# Side chain by side chain: a minibinder for a plasmid stabilization protein

The starting design was a 63-residue, three-helix minibinder that laid its first and third helices against a plasmid stabilization system protein from Chitinophagaceae. Every structure here was predicted, and every effect on binding was a computational judgment of the interface rather than a measurement.

Target sequence: MSFRLDFHEEVAGDYQEAYTFYENAKGGLGDRFLKMVRVKLEQIAKNPEAFSQKTKSGYREAAIEIFPYIIVYKLYKKKKIVFVNSVIHQKKHPRKRTRK

Starting design: MTEEEINKKANEFAKELIRMVNSGAPKEEIEKVTKKFEKIGKNSFLERFVRRFALVISVAQKQ

In silico complex, binder last:
């Protein structure tokens, strides 16, 4: 039983920026990055409470394997929705990790 | 196609695909858009990004 995934529209830019960066660094690295994002999204959808809540407003962070990126999401447990807010570098300032 | 144009098209595709997934668009419509952008980006970075991003977003279509 998996939760529905919804995405903030700005996540499109998150994916595109990271993919471009890694492919410019080494061919195939961006493909690997997107694969690791997919693996983590599948884990979140199957068990969204496995990753700790980081804010009082309910945002959670799941680390993407191999790459220094996190998925920032909010769980709407009653609706069975995981709202993916951001896919961002671990060093990004905490106030810049979420979107309105 | 310049790098700037490729990046712009990649962003357009990613945003459009996210909107379709969030609204529950059928897989056939998503595939149609994906193939459209693959054709636009043929033999370029855009073609690879389009294929890979569609695979990532397909997680949202599974139950």
């Amino acid at each position: 039983m998996s939760f529905r995934l919804d995405f903030h529209e700005e996540v499109a830019g998150d994916y595109q920026e990271a993919y471009t960066f890694y492919e410019n660094a080494k061919g195939g690295l961006g493909d690997r990055f997107l694969k690791m994002v997919r693996v983590k999204l599948e884990q979140i959808a199957k068990n969204p409470e496995a990753f700790s809540q980081k804010t009082k407003s309910g945002y959670r962070e799941a680390a993407i394997e191999i790459f220094p990126y996190i998925i920032v999401y909010k769980l709407y447990k009653k609706k069975k929705i995981v709202f993916v807010n951001s896919v961002i570098h671990q060093k990004k300032h905490p106030r810049k990790r979420t979107r309105k | 196609m310049t790098e700037e144009e490729i990046n712009k098209k990649a962003n357009e595709f990613a945003k459009e695909l996210i909107r379709m997934v969030n609204s529950g668009a059928p897989k056939e419509e998503i595939e149609k858009v994906t193939k459209k952008f693959e054709k636009i980006g043929k033999n370029s970075f855009l073609e690879r990004f389009v294929r890979r991003f569609a695979l990532v977003i397909s997680v949202a279509q599974k139950q």

On the binder's first helix, Ala14, Lys15 and Ile18 gathered around target Ala12, while Asn22 hydrogen-bonded to a target strand. The third helix set Phe45, Phe49, Phe53 and Val56 against a surface that included target Tyr15, Tyr19 and Leu34. Salt bridges joined binder Arg19, Arg48, Arg52 and Lys62 to target Glu9, Glu23, Asp31 and Glu42, respectively. All the substitutions below were made in the binder.

## Ala14→His

The first candidate put histidine in place of Ala14, whose methyl group rested on target Ala12. The computed verdict was strongly destabilizing for binding. No reliable bound arrangement emerged, suggesting that the ring lacked room where the two helices met.

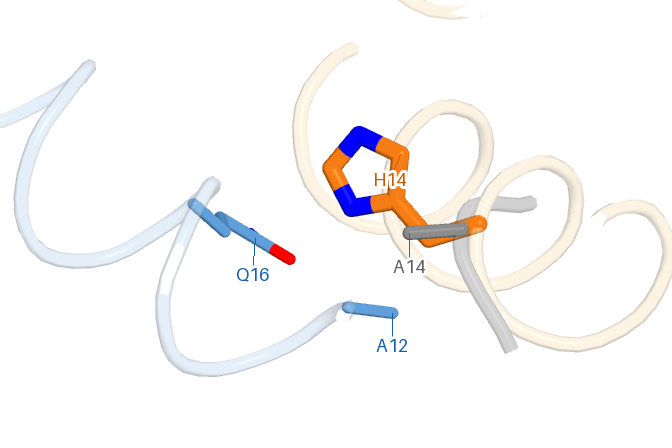
Ala14→His beside target Ala12 and Gln16, with the old side chain in gray, the new one in orange and target residues in blue. Each close-up shows one of several predicted models, with close polar atoms joined by dashes; a bond that most other predictions lack is treated as absent in the text.

## Arg48→Tyr

Arg48, on the third helix, formed a salt bridge with target Glu23. Tyrosine there was predicted to be unfavorable for binding. It only grazed target Tyr19, and binder Phe45 and Ala60 lost contacts too. A new bridge from binder Lys15 to target Glu10 apparently could not make up for these losses.

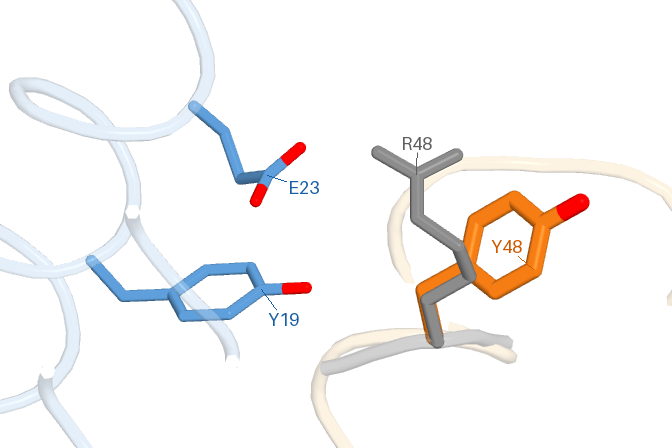
Arg48→Tyr with target Tyr19 and Glu23.

## Ala14→Trp

This candidate replaced the alanine facing target Ala12 with the largest side chain available. Placed in the best design so far, it shifted predicted binding unfavorably. The binder could not be positioned with confidence, again probably because of crowding.

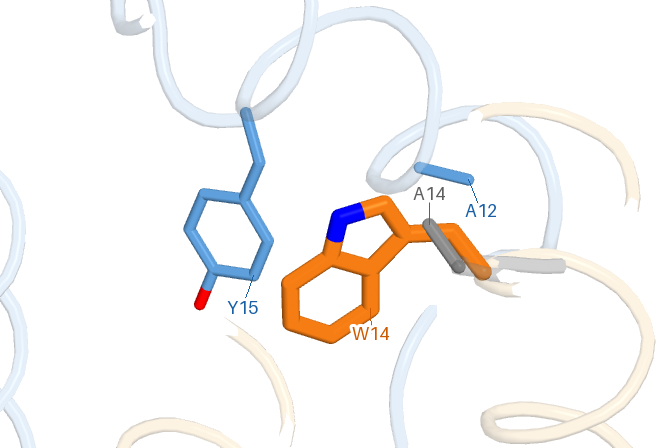
Ala14→Trp with target Ala12 and Tyr15.

## Asn22→Lys

Asn22, late in the first helix, lay against target Asp6 and made hydrogen bonds from its own backbone to target Arg4 and from its side chain to the backbone of target Phe7. Lysine was computationally classed as affinity-reducing. The complex became uncertain, plausibly because a long, charged side chain cannot reproduce a short amide's bonding geometry.

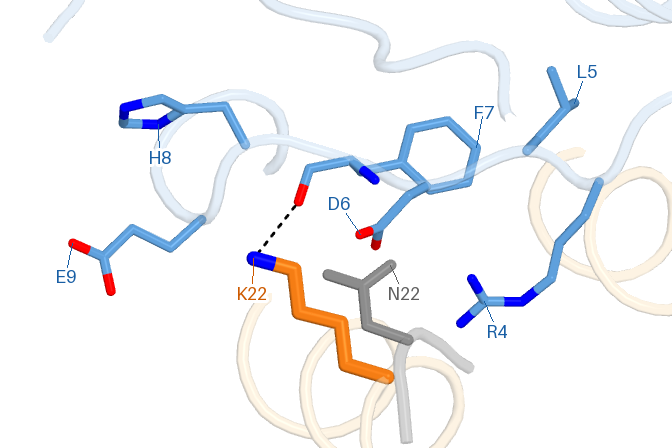
Asn22→Lys with the target stretch from Arg4 to Glu9.

## Gln63→Gly

The binder's C-terminal Gln63 had no consistent partner on the target. For glycine, the predicted verdict was neutral for binding. The new residue brushed target Ser2 and Phe3, and there was probably little to lose at this loose end.

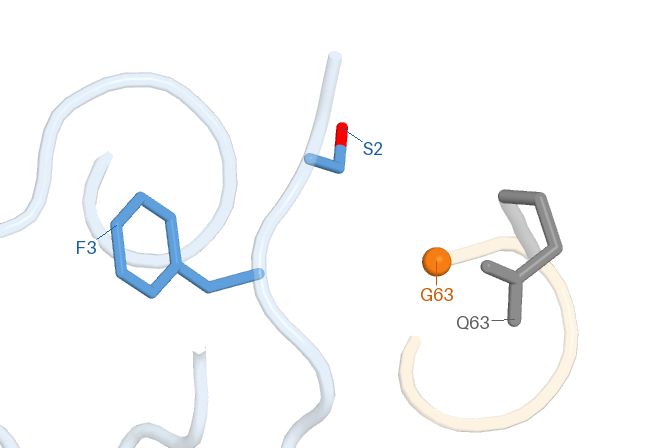
Gln63→Gly with target Ser2 and Phe3.

## Ile18→Arg

Ile18, on the first helix, nestled against target Phe7, Val11 and Ala12. Arginine was predicted to be highly unfavorable for binding. No convincing complex formed, likely because a charged group is costly to bury against a nonpolar patch.

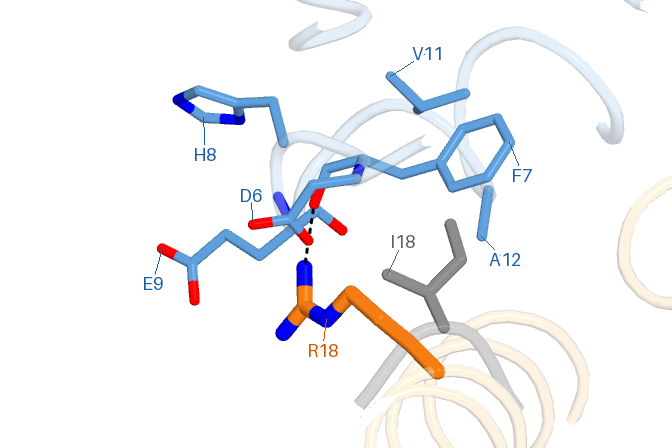
Ile18→Arg amid target residues including Phe7, Val11 and Ala12.

## Ile18→Ser

Next, the same isoleucine on that nonpolar patch became a small, polar serine. The substitution moved modelled binding in an unfavorable direction. Serine kept only a glancing contact with target Phe7, suggesting that the position needed hydrophobic bulk as well as freedom from charge.

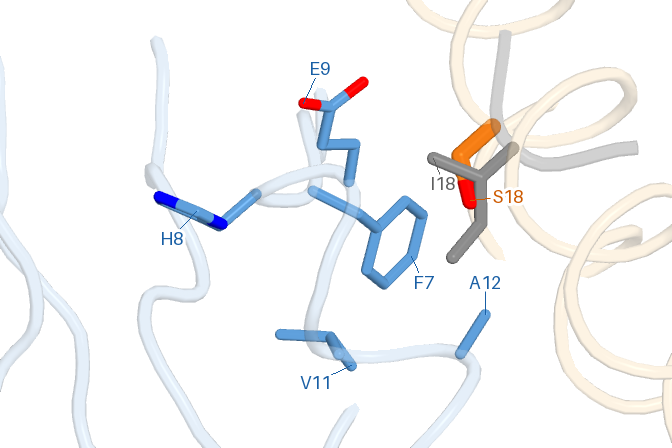
Ile18→Ser near target Phe7, Val11 and Ala12.

## Ala10→Glu

Ala10, on the first helix, only just reached target Gln16. The glutamate candidate was predicted to reduce affinity. It skimmed target Gln16 and Thr20 without hydrogen-bonding to either, so it may have brought a charge to the interface with nothing to compensate.

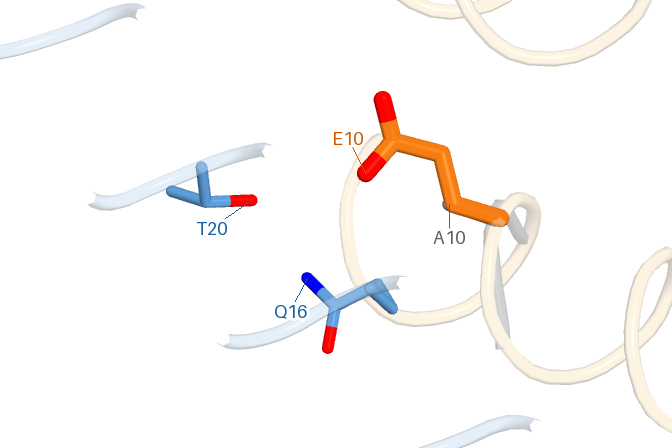
Ala10→Glu with target Gln16 and Thr20.

## Asn22→Gln

Glutamine kept the amide with which Asn22 bonded to the backbone of target Phe7, but set it one carbon farther out. The computed verdict was destabilizing for binding. As with lysine, the binder's placement was unreliable, which hinted that reach mattered alongside chemistry.

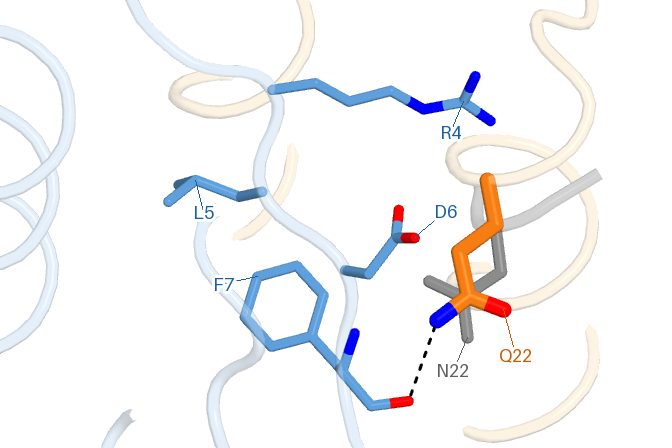
Asn22→Gln with target Arg4, Leu5, Asp6 and Phe7.

## Ala14→Asp

Here the alanine against target Ala12 became a short, acidic aspartate. This was unfavorable for predicted binding. No dependable complex emerged, and a likely explanation is that even modest extra bulk, especially with a charge, fitted this close contact poorly.

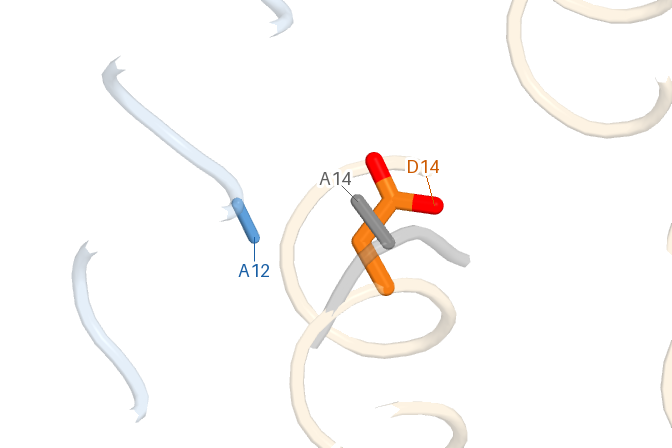
Ala14→Asp with target Ala12.

## Leu55→Val

Leu55, on the third helix, made only faint contact with target Arg38. Valine left predicted binding about where it was. It touched that arginine just as lightly, consistent with a peripheral position. Nearby, binder Val56 gained contact with target Arg38 and binder Phe45 drew away from target Glu23. The starting design remained the best so far.

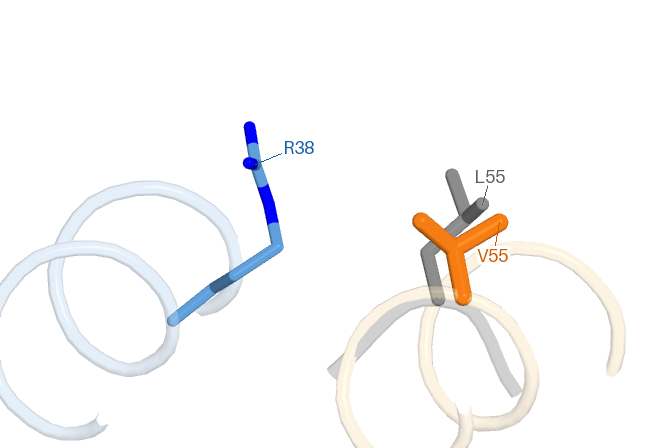
Leu55→Val with target Arg38.

## Ala10→Gln

This candidate gave Ala10, at the fringe of target Gln16, a longer side chain ending in a neutral amide. It was computationally classed as affinity-enhancing and became the best design so far.

Gln10 hydrogen-bonded to target Gln16 and Thr20. Further bonds appeared from binder Glu3 to target Asn24, binder Asn7 to target Thr20, and binder Gln63 to the backbone of target Phe3. Glutamine is about the size of glutamate but is uncharged and can donate as well as accept hydrogen bonds, which probably explains their opposite outcomes.

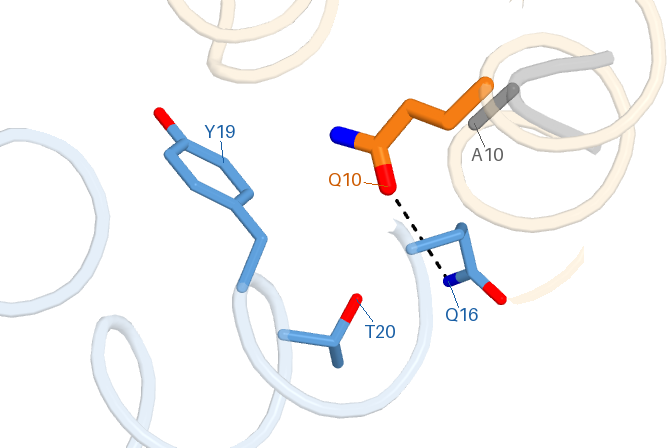
Ala10→Gln with target Gln16, Tyr19 and Thr20.

## Asn11→Leu

In the design carrying Gln10, neighboring Asn11 hovered at the edge of target Ala12, Gly13 and Gln16. The predicted verdict on leucine was stabilizing for binding, and it too was carried forward. Leu11 settled onto target Ala12 and Gln16. Snug nonpolar packing seemingly outweighed the loss of binder Gln63's hydrogen bond to target Phe3.

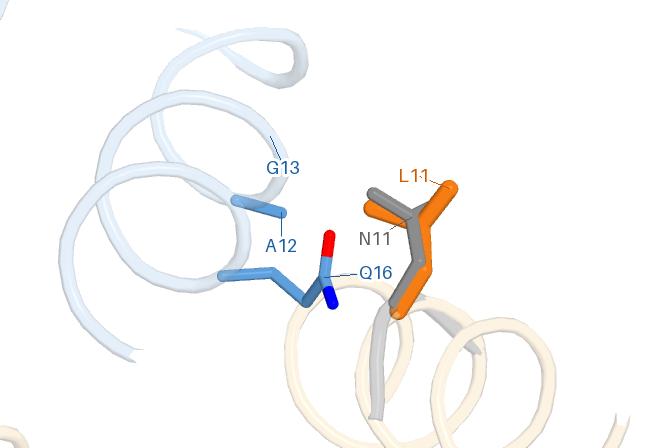
Asn11→Leu with target Ala12, Gly13 and Gln16.

## Arg48→Tyr alongside Gln10 and Leu11

In the best design so far, Arg48 now paired with both Glu23 and Asp31 of the target. Tyrosine in this setting was predicted to be very unfavorable for binding.

The ring lay against target Asp31 and Leu34, but both salt bridges were gone. Contacts along the first helix changed too: it gained some with target Glu9 and Glu10, while binder Asn7 lost its bond to target Gln16 and binder Ala14 and Lys15 left target Ala12. Both tyrosine candidates suggested that this acidic patch was better served by a positive charge.

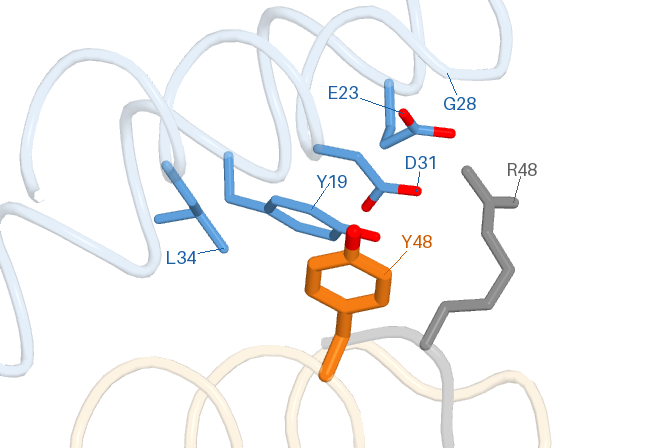
Arg48→Tyr among target residues including Glu23, Asp31 and Leu34.

## Ile30→Leu

Ile30 sat on the second helix, with no lasting target contact. Swapping it for leucine left modelled binding essentially unchanged, and the substitution was not kept. Leucine also stayed clear of the target, presumably why it mattered so little.

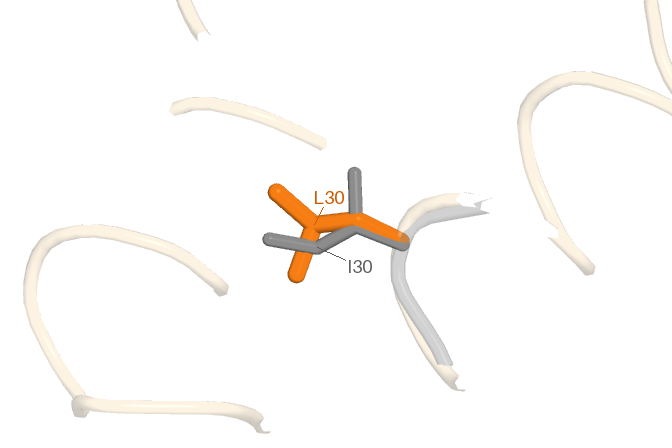
Ile30→Leu, with no target residue near enough to show.

## Glu3→Lys

Glu3, near the start of the first helix, was by now only in marginal contact with target Asn24. Reversing its charge with lysine was classed as affinity-neutral in the prediction. Lys3 found no regular partner, so the original contact probably contributed little.

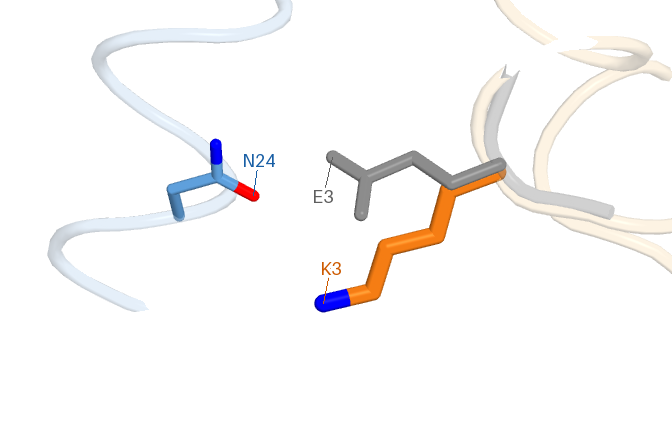
Glu3→Lys with target Asn24.

## Glu3→Asp

Aspartate preserved Glu3's charge but shortened its reach toward target Asn24. The computed verdict was neutral for binding. Asp3 made no persistent contact either, supporting the idea of a tolerant position, and glutamate stayed.

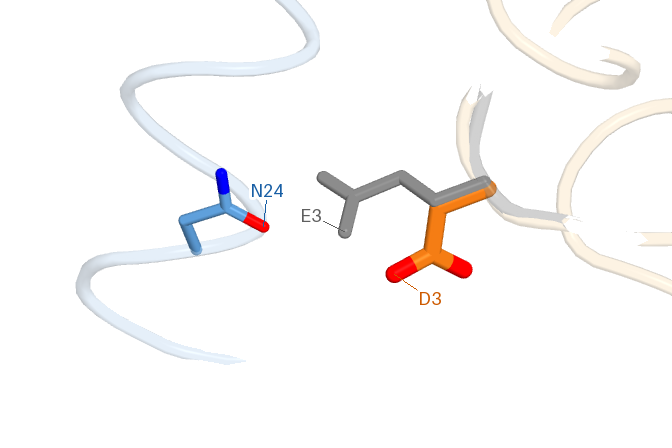
Glu3→Asp with target Asn24.

## Phe45→Val

Phe45, early in the third helix, leaned on target Tyr19 and Glu23. The smaller valine was predicted to be favorable for binding and joined Gln10 and Leu11 in the best design so far. Val45 retained only the contact with target Tyr19. The contacts do not explain the gain, though a compact side chain may have fitted more easily.

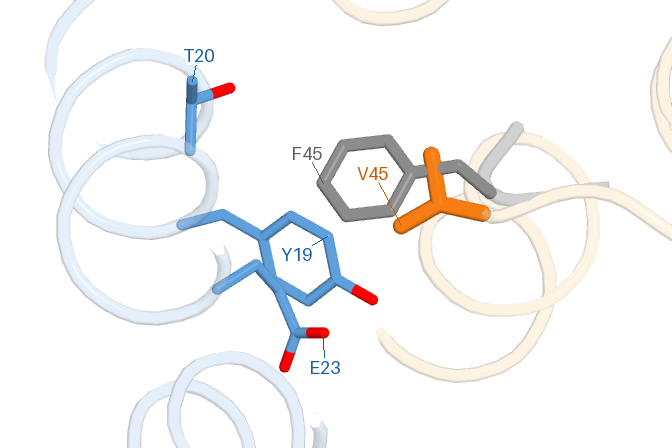
Phe45→Val with target Tyr19, Thr20 and Glu23.

## Ala14→Lys

Ala14 still rested on target Ala12 when a long, flexible lysine took its place. The substitution shifted predicted binding sharply for the worse.

Lys14 kept that contact and hydrogen-bonded to target Gln16, and binder Ile18, Val45 and Phe49 picked up extra packing. However, binder Asn7 lost its bonds to target Gln16 and Thr20, and binder Gln10 lost its bond to target Gln16. Making room for lysine appears to have disrupted the existing polar network.

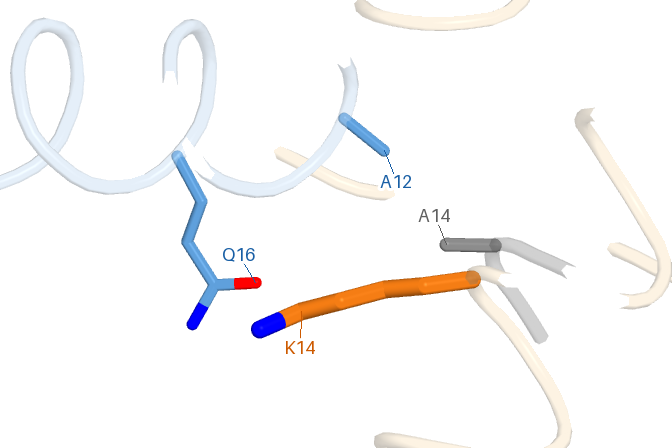
Ala14→Lys with target Ala12 and Gln16, the previous binder superimposed on the new pose.

## The resulting design: Ala10→Gln/Asn11→Leu/Phe45→Val

The best design overall carried Ala10→Gln/Asn11→Leu/Phe45→Val. Its predicted binding was far better than that of the starting design, and its interface was modelled with confidence.

Final design: MTEEEINKKQLEFAKELIRMVNSGAPKEEIEKVTKKFEKIGKNSVLERFVRRFALVISVAQKQ

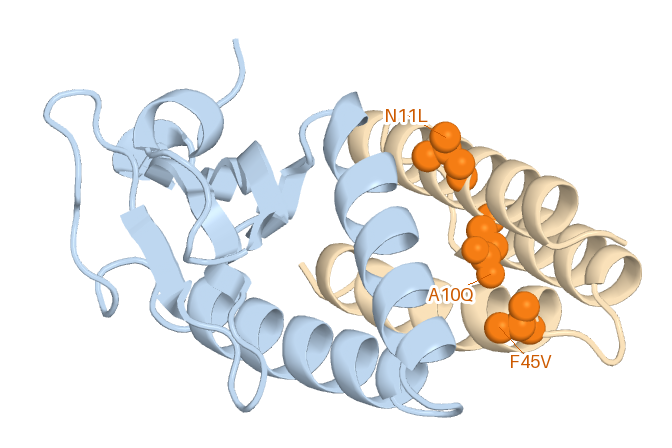
The whole final complex, with the target in pale blue, the binder in pale orange and the side chains changed by Ala10→Gln/Asn11→Leu/Phe45→Val as orange spheres.

## What this target wants from a binder

On the binder's first helix, the predictions favored a close nonpolar fit around target Ala12: leucine at 11, a small alanine at 14, and isoleucine at 18 extending to target Phe7 and Val11. Neutral amides flanked this patch, with binder Asn7 and Gln10 bonding to target Gln16 and Thr20, and binder Asn22 meeting the target strand.

On the third helix, they favored valine over phenylalanine at 45, against target Tyr19, and arginine at 48, beside target Glu23 and Asp31. Binder Phe49, Phe53, Val56, Ile57, Val59 and Ala60 covered a largely hydrophobic target surface including Leu5, Phe7, Tyr15, Leu34 and Leu41, although those binder positions were never varied.

The predictions argued against enlarging position 14, putting a polar or charged residue at 18, lengthening 22, placing glutamate at 10, or trading the charge at 48 for tyrosine. The substitutions tried at 3, 30, 55 and 63 made little difference. New contacts alone did not ensure better predicted binding, particularly when they came at the expense of the hydrogen bonds around target Gln16 or the salt bridges of binder Arg48.